Design review of a minibinder against the flagellar protein FliS

The binder covered a mostly helical face of FliS, a flagellar protein from Chloroflexota. Leucine, isoleucine, alanine and tryptophan side chains made much of this surface hydrophobic, with charged residues around its edges and a loop near the target's C-terminus to one side. The binder was a 90-residue helical miniprotein.

Target sequence: MASVTELYQSNAALTASPLVRLLTVYDYALSACRQERLEELGKALRVLRESLDFTYPIAYQLAAIYQWCGELGRKGSFAEAGRLLRELRDAWAMAGRALNASSSVSGEEPYRRPLQRVHAMV

Starting binder sequence: MSKEEIKKKIEEIIEKIEDPEEKLEAMEKLLEEAEKMGLPSSELFAAGFILIIIIYLETGDEKAFKKAEKIFEKFFEKYFEEYKKEFEEQ

Structure prediction before any mutation:
């Protein structure tokens, strides 16, 4: 299976919205948790952390969450890490649906401004 | 109140309220009600996270954005440590 970095940087990911790319990384991390693959979980968490823009205060809280998920994985507590990451993933997905529902244009236009913020936060 | 019920109510707030400050007020009330009903810290933390992401992504209103961040900081400080304890004790 391709690494999370290769998947995130693939041609399909490069043509997808930033939110879809973010959800892809979360889904990779969740798969790593289900399979109890610590190295793959660590790679996904590193991609998530490296995407953060720390000029935004919420980036510090997100980084703390990602660090905790890594600690859970190192303890073998993959189910707990997966539960937390699933909640975060579903929150991002809900926000994406809300942004689409509030727009009268194609899905690409509603993501342009928030995608700048998502990219900065993630 | 269950985790699914909270998520449905958040979706209703997002879909039915247009004004950012009104949306924020409704979400803040929902989180307060869920806390009073004794929902676990993990669910309160997740709901607070949803709140800040939605407001952050939707608003160009700096005042509403700052208010949402402040609310999330309170929930993060209060509930993330409890959330860790709950998982460690299981």
């Amino acid at each position: 299976m391709a690494s999370v970095t290769e998947l995130y940087q693939s041609n399909a990911a490069l043509t997808a919205s930033p939110l879809v790319r973010l959800l892809t990384v979360y889904d990779y991390a969740l798969s790593a948790c289900r399979q109890e693959r610590l190295e793959e979980l660590g790679k996904a968490l590193r991609v998530l952390r490296e995407s953060l823009d720390f000029t935004y205060p919420i980036a510090y809280q997100l980084a703390a969450i990602y660090q905790w998920c890594g600690e859970l994985g190192r303890k073998g507590s993959f189910a707990e890490a997966g539960r937390l990451l699933r909640e975060l993933r579903d929150a991002w997905a809900m926000a994406g649906r809300a942004l689409n529902a509030s727009s009268s244009v194609s899905g690409e236009e509603p993501y342009r401004r928030p995608l700048q913020r998502v990219h900065a936060m993630v | 109140m269950s985790k699914e019920e909270i998520k449905k109510k958040i979706e209703e707030i997002i879909e039915k309220i247009e004004d950012p400050e009104e949306k924020l007020e409704a979400m803040e009330k929902l989180l307060e009600e869920a806390e009073k009903m004794g929902l676990p810290s993990s669910e309160l933390f997740a709901a607070g996270f949803i709140l800040i992401i939605i407001i952050y992504l939707e608003t160009g209103d700096e005042k509403a954005f700052k208010k949402a961040e402040k609310i999330f900081e309170k929930f993060f400080e209060k509930y993330f440590e409890e959330y860790k304890k709950e998982f460690e004790e299981q």

All structures were modelled, and every verdict on binding was a prediction drawn from the modelled interface, not a measurement. Each variant was made from, and compared with, the best design up to that point, called the reference.

In the starting model, binder helix 3 lay across the hydrophobic middle of the site, around target Leu88, Ala91 and Trp92. Helix 4 ran along the target from Pro57 to Trp68 and on to Lys75 and Glu80, while helix 1 formed salt bridges with target Glu87 and Arg97.

With K7I+E88F in place, the binder was predicted to underperform the reference. Binder Lys7, in helix 1, had formed a salt bridge with target Glu87, and binder Glu88, in helix 4, had paired with target Lys75 while resting against Trp68. Both mutations replaced a paired charge with a hydrophobic group, and the variant could not be placed reliably on the target. The lost salt bridges were a plausible cause, though this variant could not divide the blame.

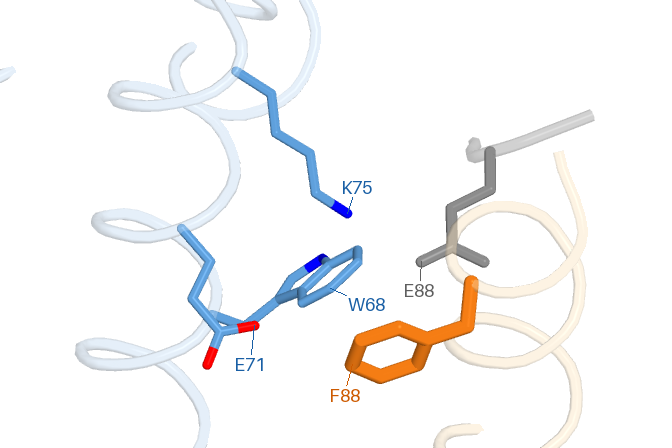
E88F near target Trp68, Glu71 and Lys75, with the variant laid onto the earlier design's pose and the old side chain in gray, the new one in orange and target residues in blue. The close-ups each come from a single predicted structure, whose polar contacts are dashed; some don't hold up in repeat predictions, and the text doesn't count them.

The predicted consequence of F87R+Q90E for complex formation was a loss. Binder Phe87, near the end of helix 4, had packed against target Glu80, whereas the binder's terminal Gln90 had no lasting contact. An arginine might have been expected to pair with Glu80, but the model gave no dependable arrangement of the complex in which to see such a pair.

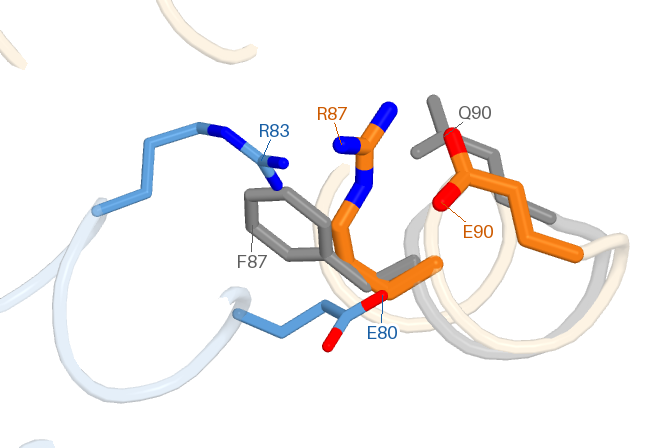
F87R+Q90E, shown with target Glu80 and Arg83.

Introducing F87H into the binder lowered its predicted affinity for the target. Histidine kept a flat ring at the position that had touched target Glu80, but a smaller and more polar one, and the binding mode became uncertain. This suggested that the size or hydrophobicity of phenylalanine mattered even beside a charged residue.

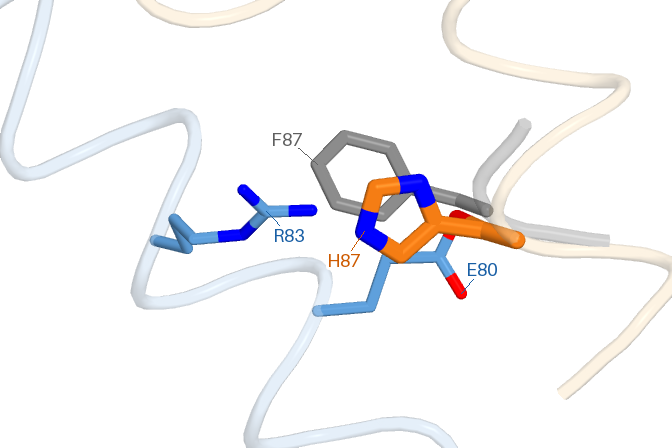
F87H, shown with target Glu80 and Arg83.

According to the structural model, E11D decreased binding to the target. Binder Glu11, in helix 1, had lain against target Met94 and formed a salt bridge with Arg97. Aspartate has the same charge on a side chain one methylene shorter, so reach may have been the problem. The variant had no well-defined placement from which to confirm this.

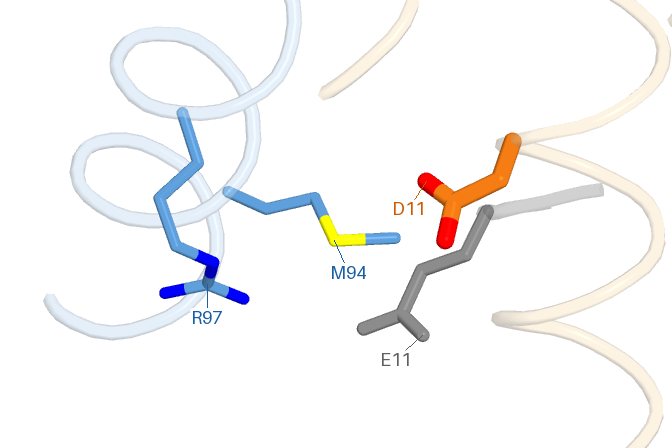
E11D, shown with target Met94 and Arg97.

With F49I in place, the binder fell behind the reference in predicted binding. Binder Phe49, in helix 3, had sat in the middle of the site among target Leu62, Leu88, Ala91 and Trp92. Isoleucine is also hydrophobic, but it is shorter and branches close to the backbone, so it probably could not fill the space as a flat ring did. The model no longer settled on a convincing complex.

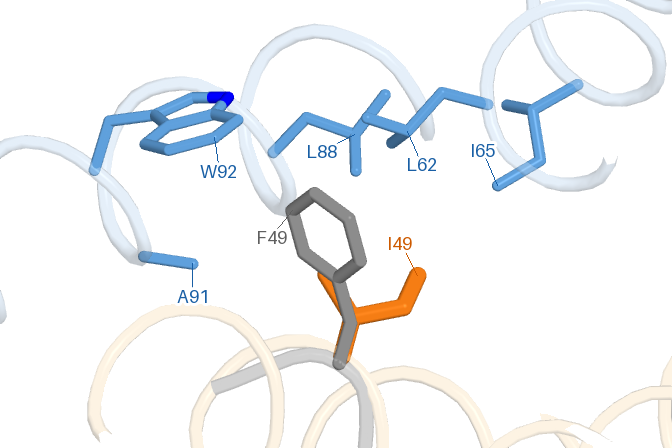
F49I, shown with target Leu62, Ile65, Leu88, Ala91 and Trp92.

Y56F+Y83E made about no difference to predicted complex formation. Binder Tyr56, in helix 3, had touched target Met121 and made a backbone hydrogen bond to Arg117. The phenylalanine kept the Met121 contact, lost that bond and met the target's own Tyr56. In helix 4, binder Tyr83 had packed against target Leu84, whereas the glutamate formed a salt bridge with target Arg83 but came close to the like charge of Glu80. Binder Phe87 also lost its contact with that target glutamate. Gains and losses may have cancelled, and neither mutation was kept.

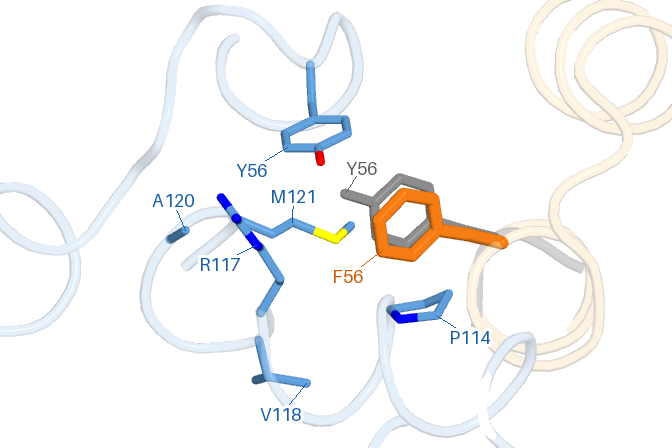
Binder mutation Y56F, shown with target Tyr56, Pro114, Arg117, Val118, Ala120 and Met121.

Introducing F76H+F87H lowered the binder's expected affinity. In helix 4, binder Phe76 had covered target Gln61 and Ile65, and binder Phe87 had met target Glu80. With both rings made more polar, the binder's position on the target was unresolved. Because F87H had been unfavorable alone, the result said little about F76H itself.

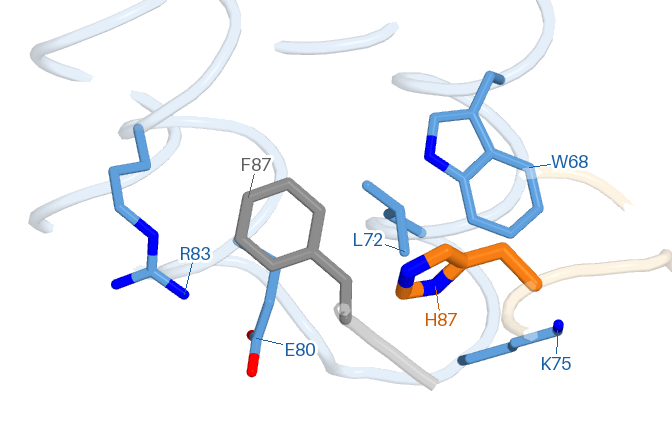
F87H with target Trp68, Leu72, Lys75, Glu80 and Arg83, the variant laid onto the earlier design's pose.

In the structural model, F87K decreased binding to the target. Lysine offered a charge complementary to target Glu80 in exchange for the ring that had packed there, but no trustworthy complex emerged. Arginine, histidine and lysine at binder position 87 had now all appeared in poorer variants, which pointed to a preference for a large nonpolar surface.

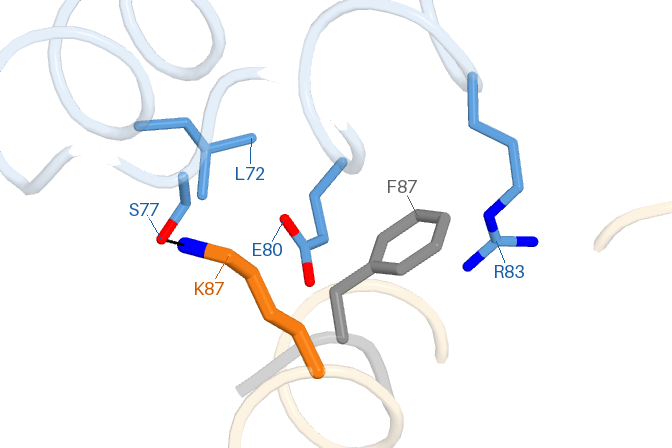
F87K, shown with target Leu72, Ser77, Glu80 and Arg83.

With E88F alone in place, the binder was computed to underperform the reference. A phenylalanine could in principle have stacked on target Trp68, but it could not replace the salt bridge from binder Glu88 to target Lys75, and the variant docked ambiguously. This mutation was therefore enough to cause a predicted loss without K7I, whose own effect remained unknown.

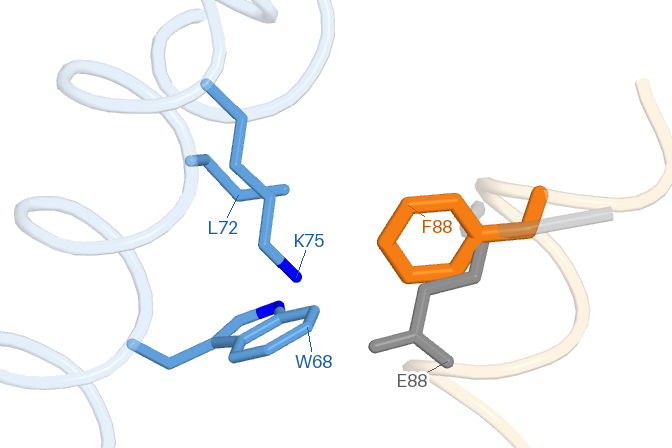
E88F, shown with target Trp68, Leu72 and Lys75.

For G60P, the predicted consequence for complex formation was a gain. Binder Gly60, in the loop between helices 3 and 4, had only grazed target Arg113 and Arg117, and the proline made no persistent target contact. Elsewhere, binder Phe49 gained a contact with target Ile65 and lost one with Ala91. These contacts did not explain the gain, although proline restricts the backbone and may have steadied the loop joining the main binding helices. G60P was carried forward into the reference.

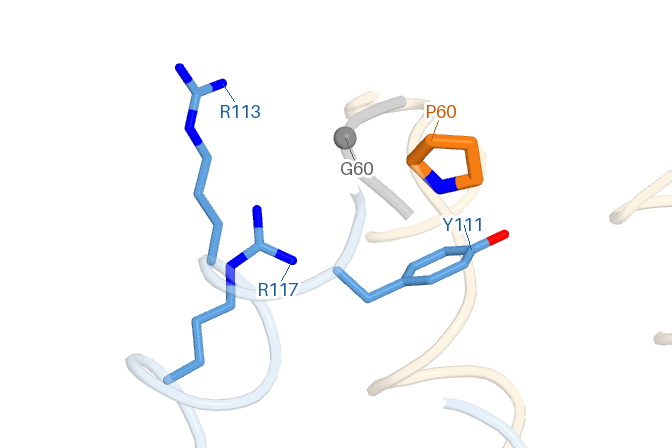
G60P, shown with target Tyr111, Arg113 and Arg117.

Introducing Y83H kept the binder's predicted affinity about where it was. In the new reference, binder Tyr83 hydrogen-bonded to target Trp68 and Glu80 and packed against both, as well as Leu84. Histidine retained only the packing with Trp68, and the binder shifted on the target. Binder Phe49 picked up target Ala91 and Trp92, and binder Ile53 reached target Ala95, while helix 1 lost salt bridges to target Glu87, Asp90 and Arg97. Better central packing may have offset the lost polar contacts. The mutation was not kept.

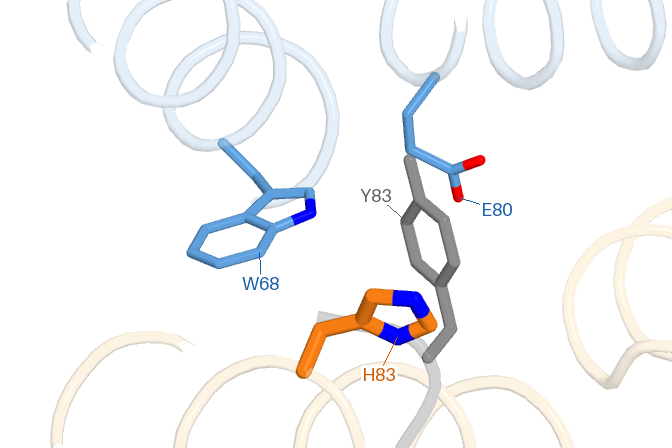
Y83H with target Trp68 and Glu80, the old binder laid onto the new pose.

According to the model, F72Y left binding essentially unaffected. Binder Phe72, in helix 4, had touched target Ile58 and Gln61, and the tyrosine touched only Gln61. The added hydroxyl appeared to be tolerated but gained no hydrogen bond to the target, and the reference stayed as it was.

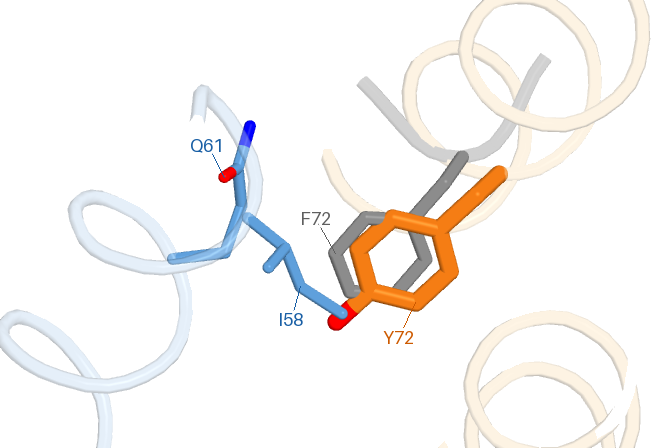
F72Y, shown with target Ile58 and Gln61.

With F76Y in place, the binder was predicted to underperform the reference by a wide margin. This was the same chemical change one helical turn further along, where binder Phe76 lay on target Gln61 and Ile65, and it left no credible binding mode. A likely reading was that this ring was more enclosed, with no room or no partner for a hydroxyl.

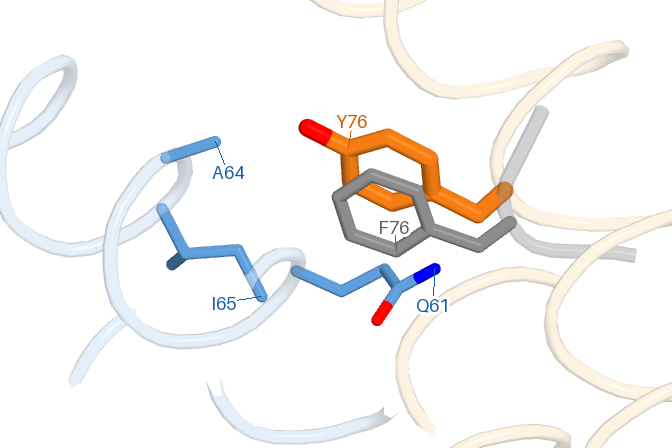
F76Y, shown with target Gln61, Ala64 and Ile65.

A46L brought a gain in predicted complex formation. Binder Ala46, in helix 3, had touched only target Glu87, and leucine kept that contact while extending to Leu84. Binder Lys7 also came to rest on target Met94, and binder Phe49 on target Gln61. The larger hydrophobic side chain probably filled space that alanine had left open. A46L joined G60P in the reference.

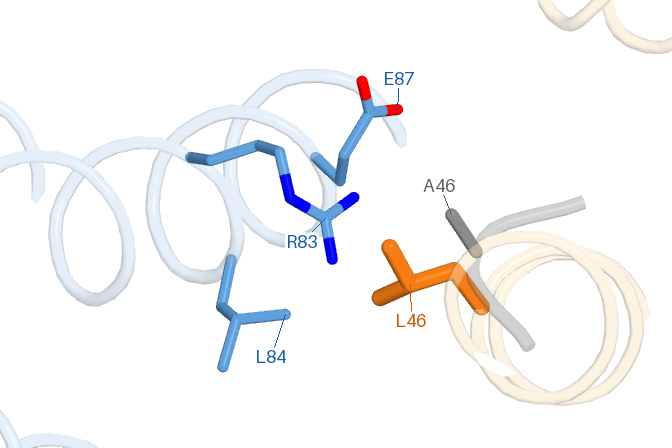
A46L, shown with target Arg83, Leu84 and Glu87.

Introducing I14L+I50V sharply lowered the binder's computed affinity. Binder Ile14, in helix 1, had packed against target Met94 and Ala98, whereas leucine only brushed Met94. In helix 3, binder Val50 kept the contact that isoleucine had made with target Ala91. Binder Lys7 lost target Met94, although binder Glu58 gained a contact with target Ala98 and binder Glu62 a salt bridge to target Arg113. Looser packing around Met94 may have driven the loss, but the two mutations were not tested separately.

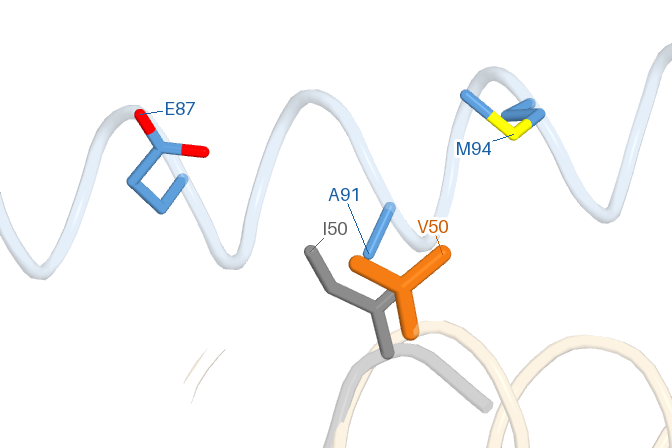
I50V, shown with target Glu87, Ala91 and Met94.

The structural model indicated that Y83F greatly decreased binding. The mutation removed just the hydroxyl of binder Tyr83, the group able to hydrogen-bond to target Trp68 and Glu80, and the complex could no longer be modelled with confidence. Those bonds were unlikely to be the whole explanation, since histidine and glutamate had been tolerated without them in earlier backgrounds. The position seemed to need some polar group beside the target's charged edge.

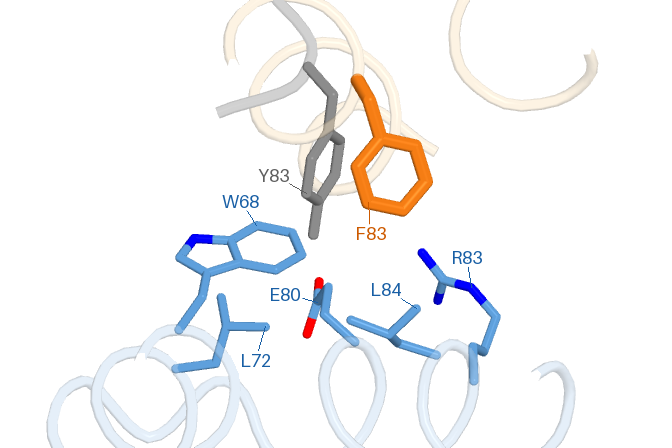
Y83F, shown with target Trp68, Leu72, Glu80, Arg83 and Leu84.

With Y56M in place, modelled binding fell short of the reference. Binder Tyr56 by now packed against target Ile58 and Leu115 and hydrogen-bonded to the Ile58 backbone. Methionine touched target Ile58 and Met121 without that bond, and binder Lys7 and Phe45 lost their contacts with target Met94 and Leu84, respectively. Phenylalanine had been tolerated in an earlier paired variant, so losing the ring may have mattered more than losing the hydroxyl.

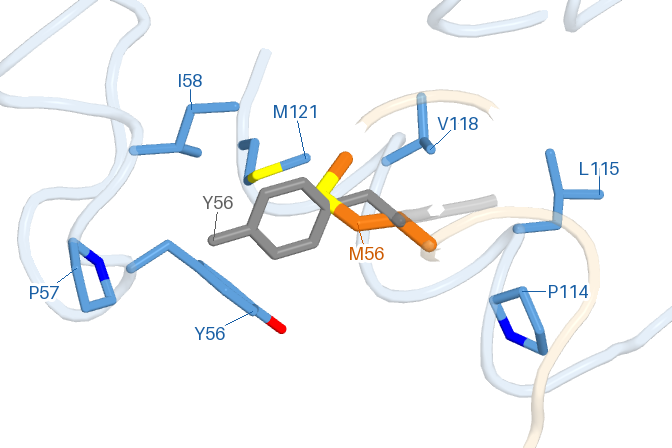
Binder mutation Y56M, shown with target Tyr56, Pro57, Ile58, Pro114, Leu115, Val118 and Met121.

F49H had no clear consequence for predicted complex formation. Histidine at binder position 49 kept the phenylalanine's contacts with target Ile58, Gln61, Leu62, Ile65 and Leu88 and added a hydrogen bond to Gln61, which may have paid for burying a more polar ring. Set beside F49I, this suggested that a flat ring mattered more here than hydrophobicity alone. The reference retained Phe49.

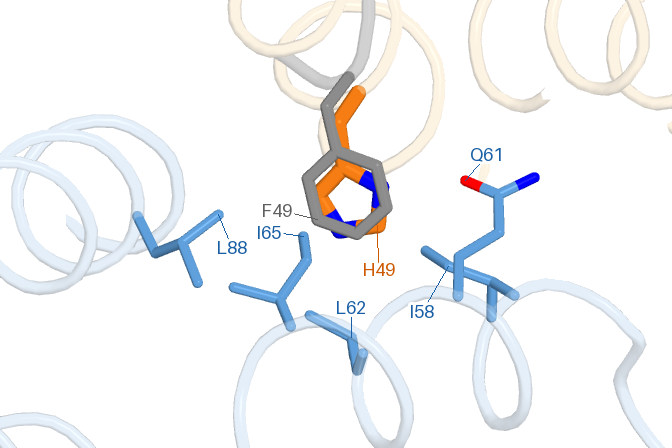
F49H, shown with target Ile58, Gln61, Leu62, Ile65 and Leu88.

Introducing I54V+L57Q raised the binder's predicted affinity. Near the end of helix 3, binder Ile54 had packed against target Met94 and Ala95, and valine only skimmed Ala95. Binder Leu57 had touched target Ala95, Leu99 and Pro114, of which glutamine kept Leu99. Elsewhere, binder Phe49 gained target Ala91 and Trp92, and binder Ser42 hydrogen-bonded to target Arg83, while binder Lys3, Lys7 and Phe45 lost packing with target Glu87, Met94 and Leu84, respectively. The thinner local contacts did not explain the gain, but less hydrophobic bulk at this end may have let the helix seat better in the middle. Neither mutation could be credited alone, and both were carried forward.

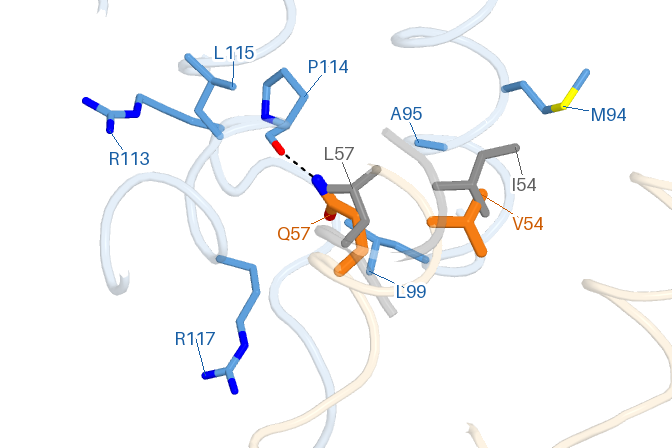
I54V+L57Q, shown with target Met94, Ala95, Leu99, Arg113, Pro114, Leu115 and Arg117.

The best design overall carried A46L+I54V+L57Q+G60P. It was predicted to bind far better than the starting design, and its interface was modelled with confidence.

Final binder sequence: MSKEEIKKKIEEIIEKIEDPEEKLEAMEKLLEEAEKMGLPSSELFLAGFILIIVIYQETPDEKAFKKAEKIFEKFFEKYFEEYKKEFEEQ

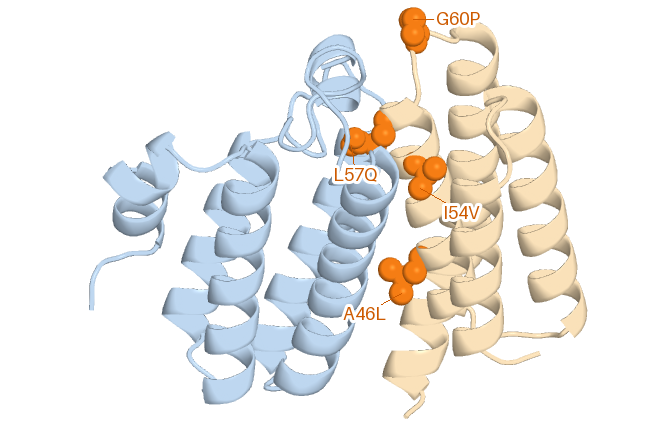
The whole final complex, with the target in pale blue, the binder in pale orange and the side chains that differ from the start as orange spheres.

The predictions favored a binder that laid rings and aliphatic side chains along the hydrophobic face of FliS. In helix 3, that meant a flat ring at binder position 49, phenylalanine or histidine, against target Ile58, Leu62 and Leu88, along with leucine over alanine at position 46 and an aromatic residue at 56. Binder Ile50 and Ile53 covered target Ala91, though neither was tested alone. The helix did better ending in Val54 and Gln57 together, with proline at 60 in the following loop.

In binder helix 4, the predictions favored phenylalanine at 76 against target Gln61, Ala64 and Ile65, and at 87 against target Trp68, Leu72, Ser77 and Glu80. Binder position 72 accepted phenylalanine or tyrosine, and position 83 suited a side chain with a polar group, such as tyrosine. At the edges, the models preferred binder Glu11 and Glu88 opposite target Arg97 and Lys75. The changes they disfavored were shortening or removing those paired glutamates, trading the rings at binder positions 49 or 56 for non-aromatic side chains, and putting a polar or positive residue at 87. The largest predicted losses came from adding a hydroxyl at 76, removing the one at 83, and combining I14L+I50V.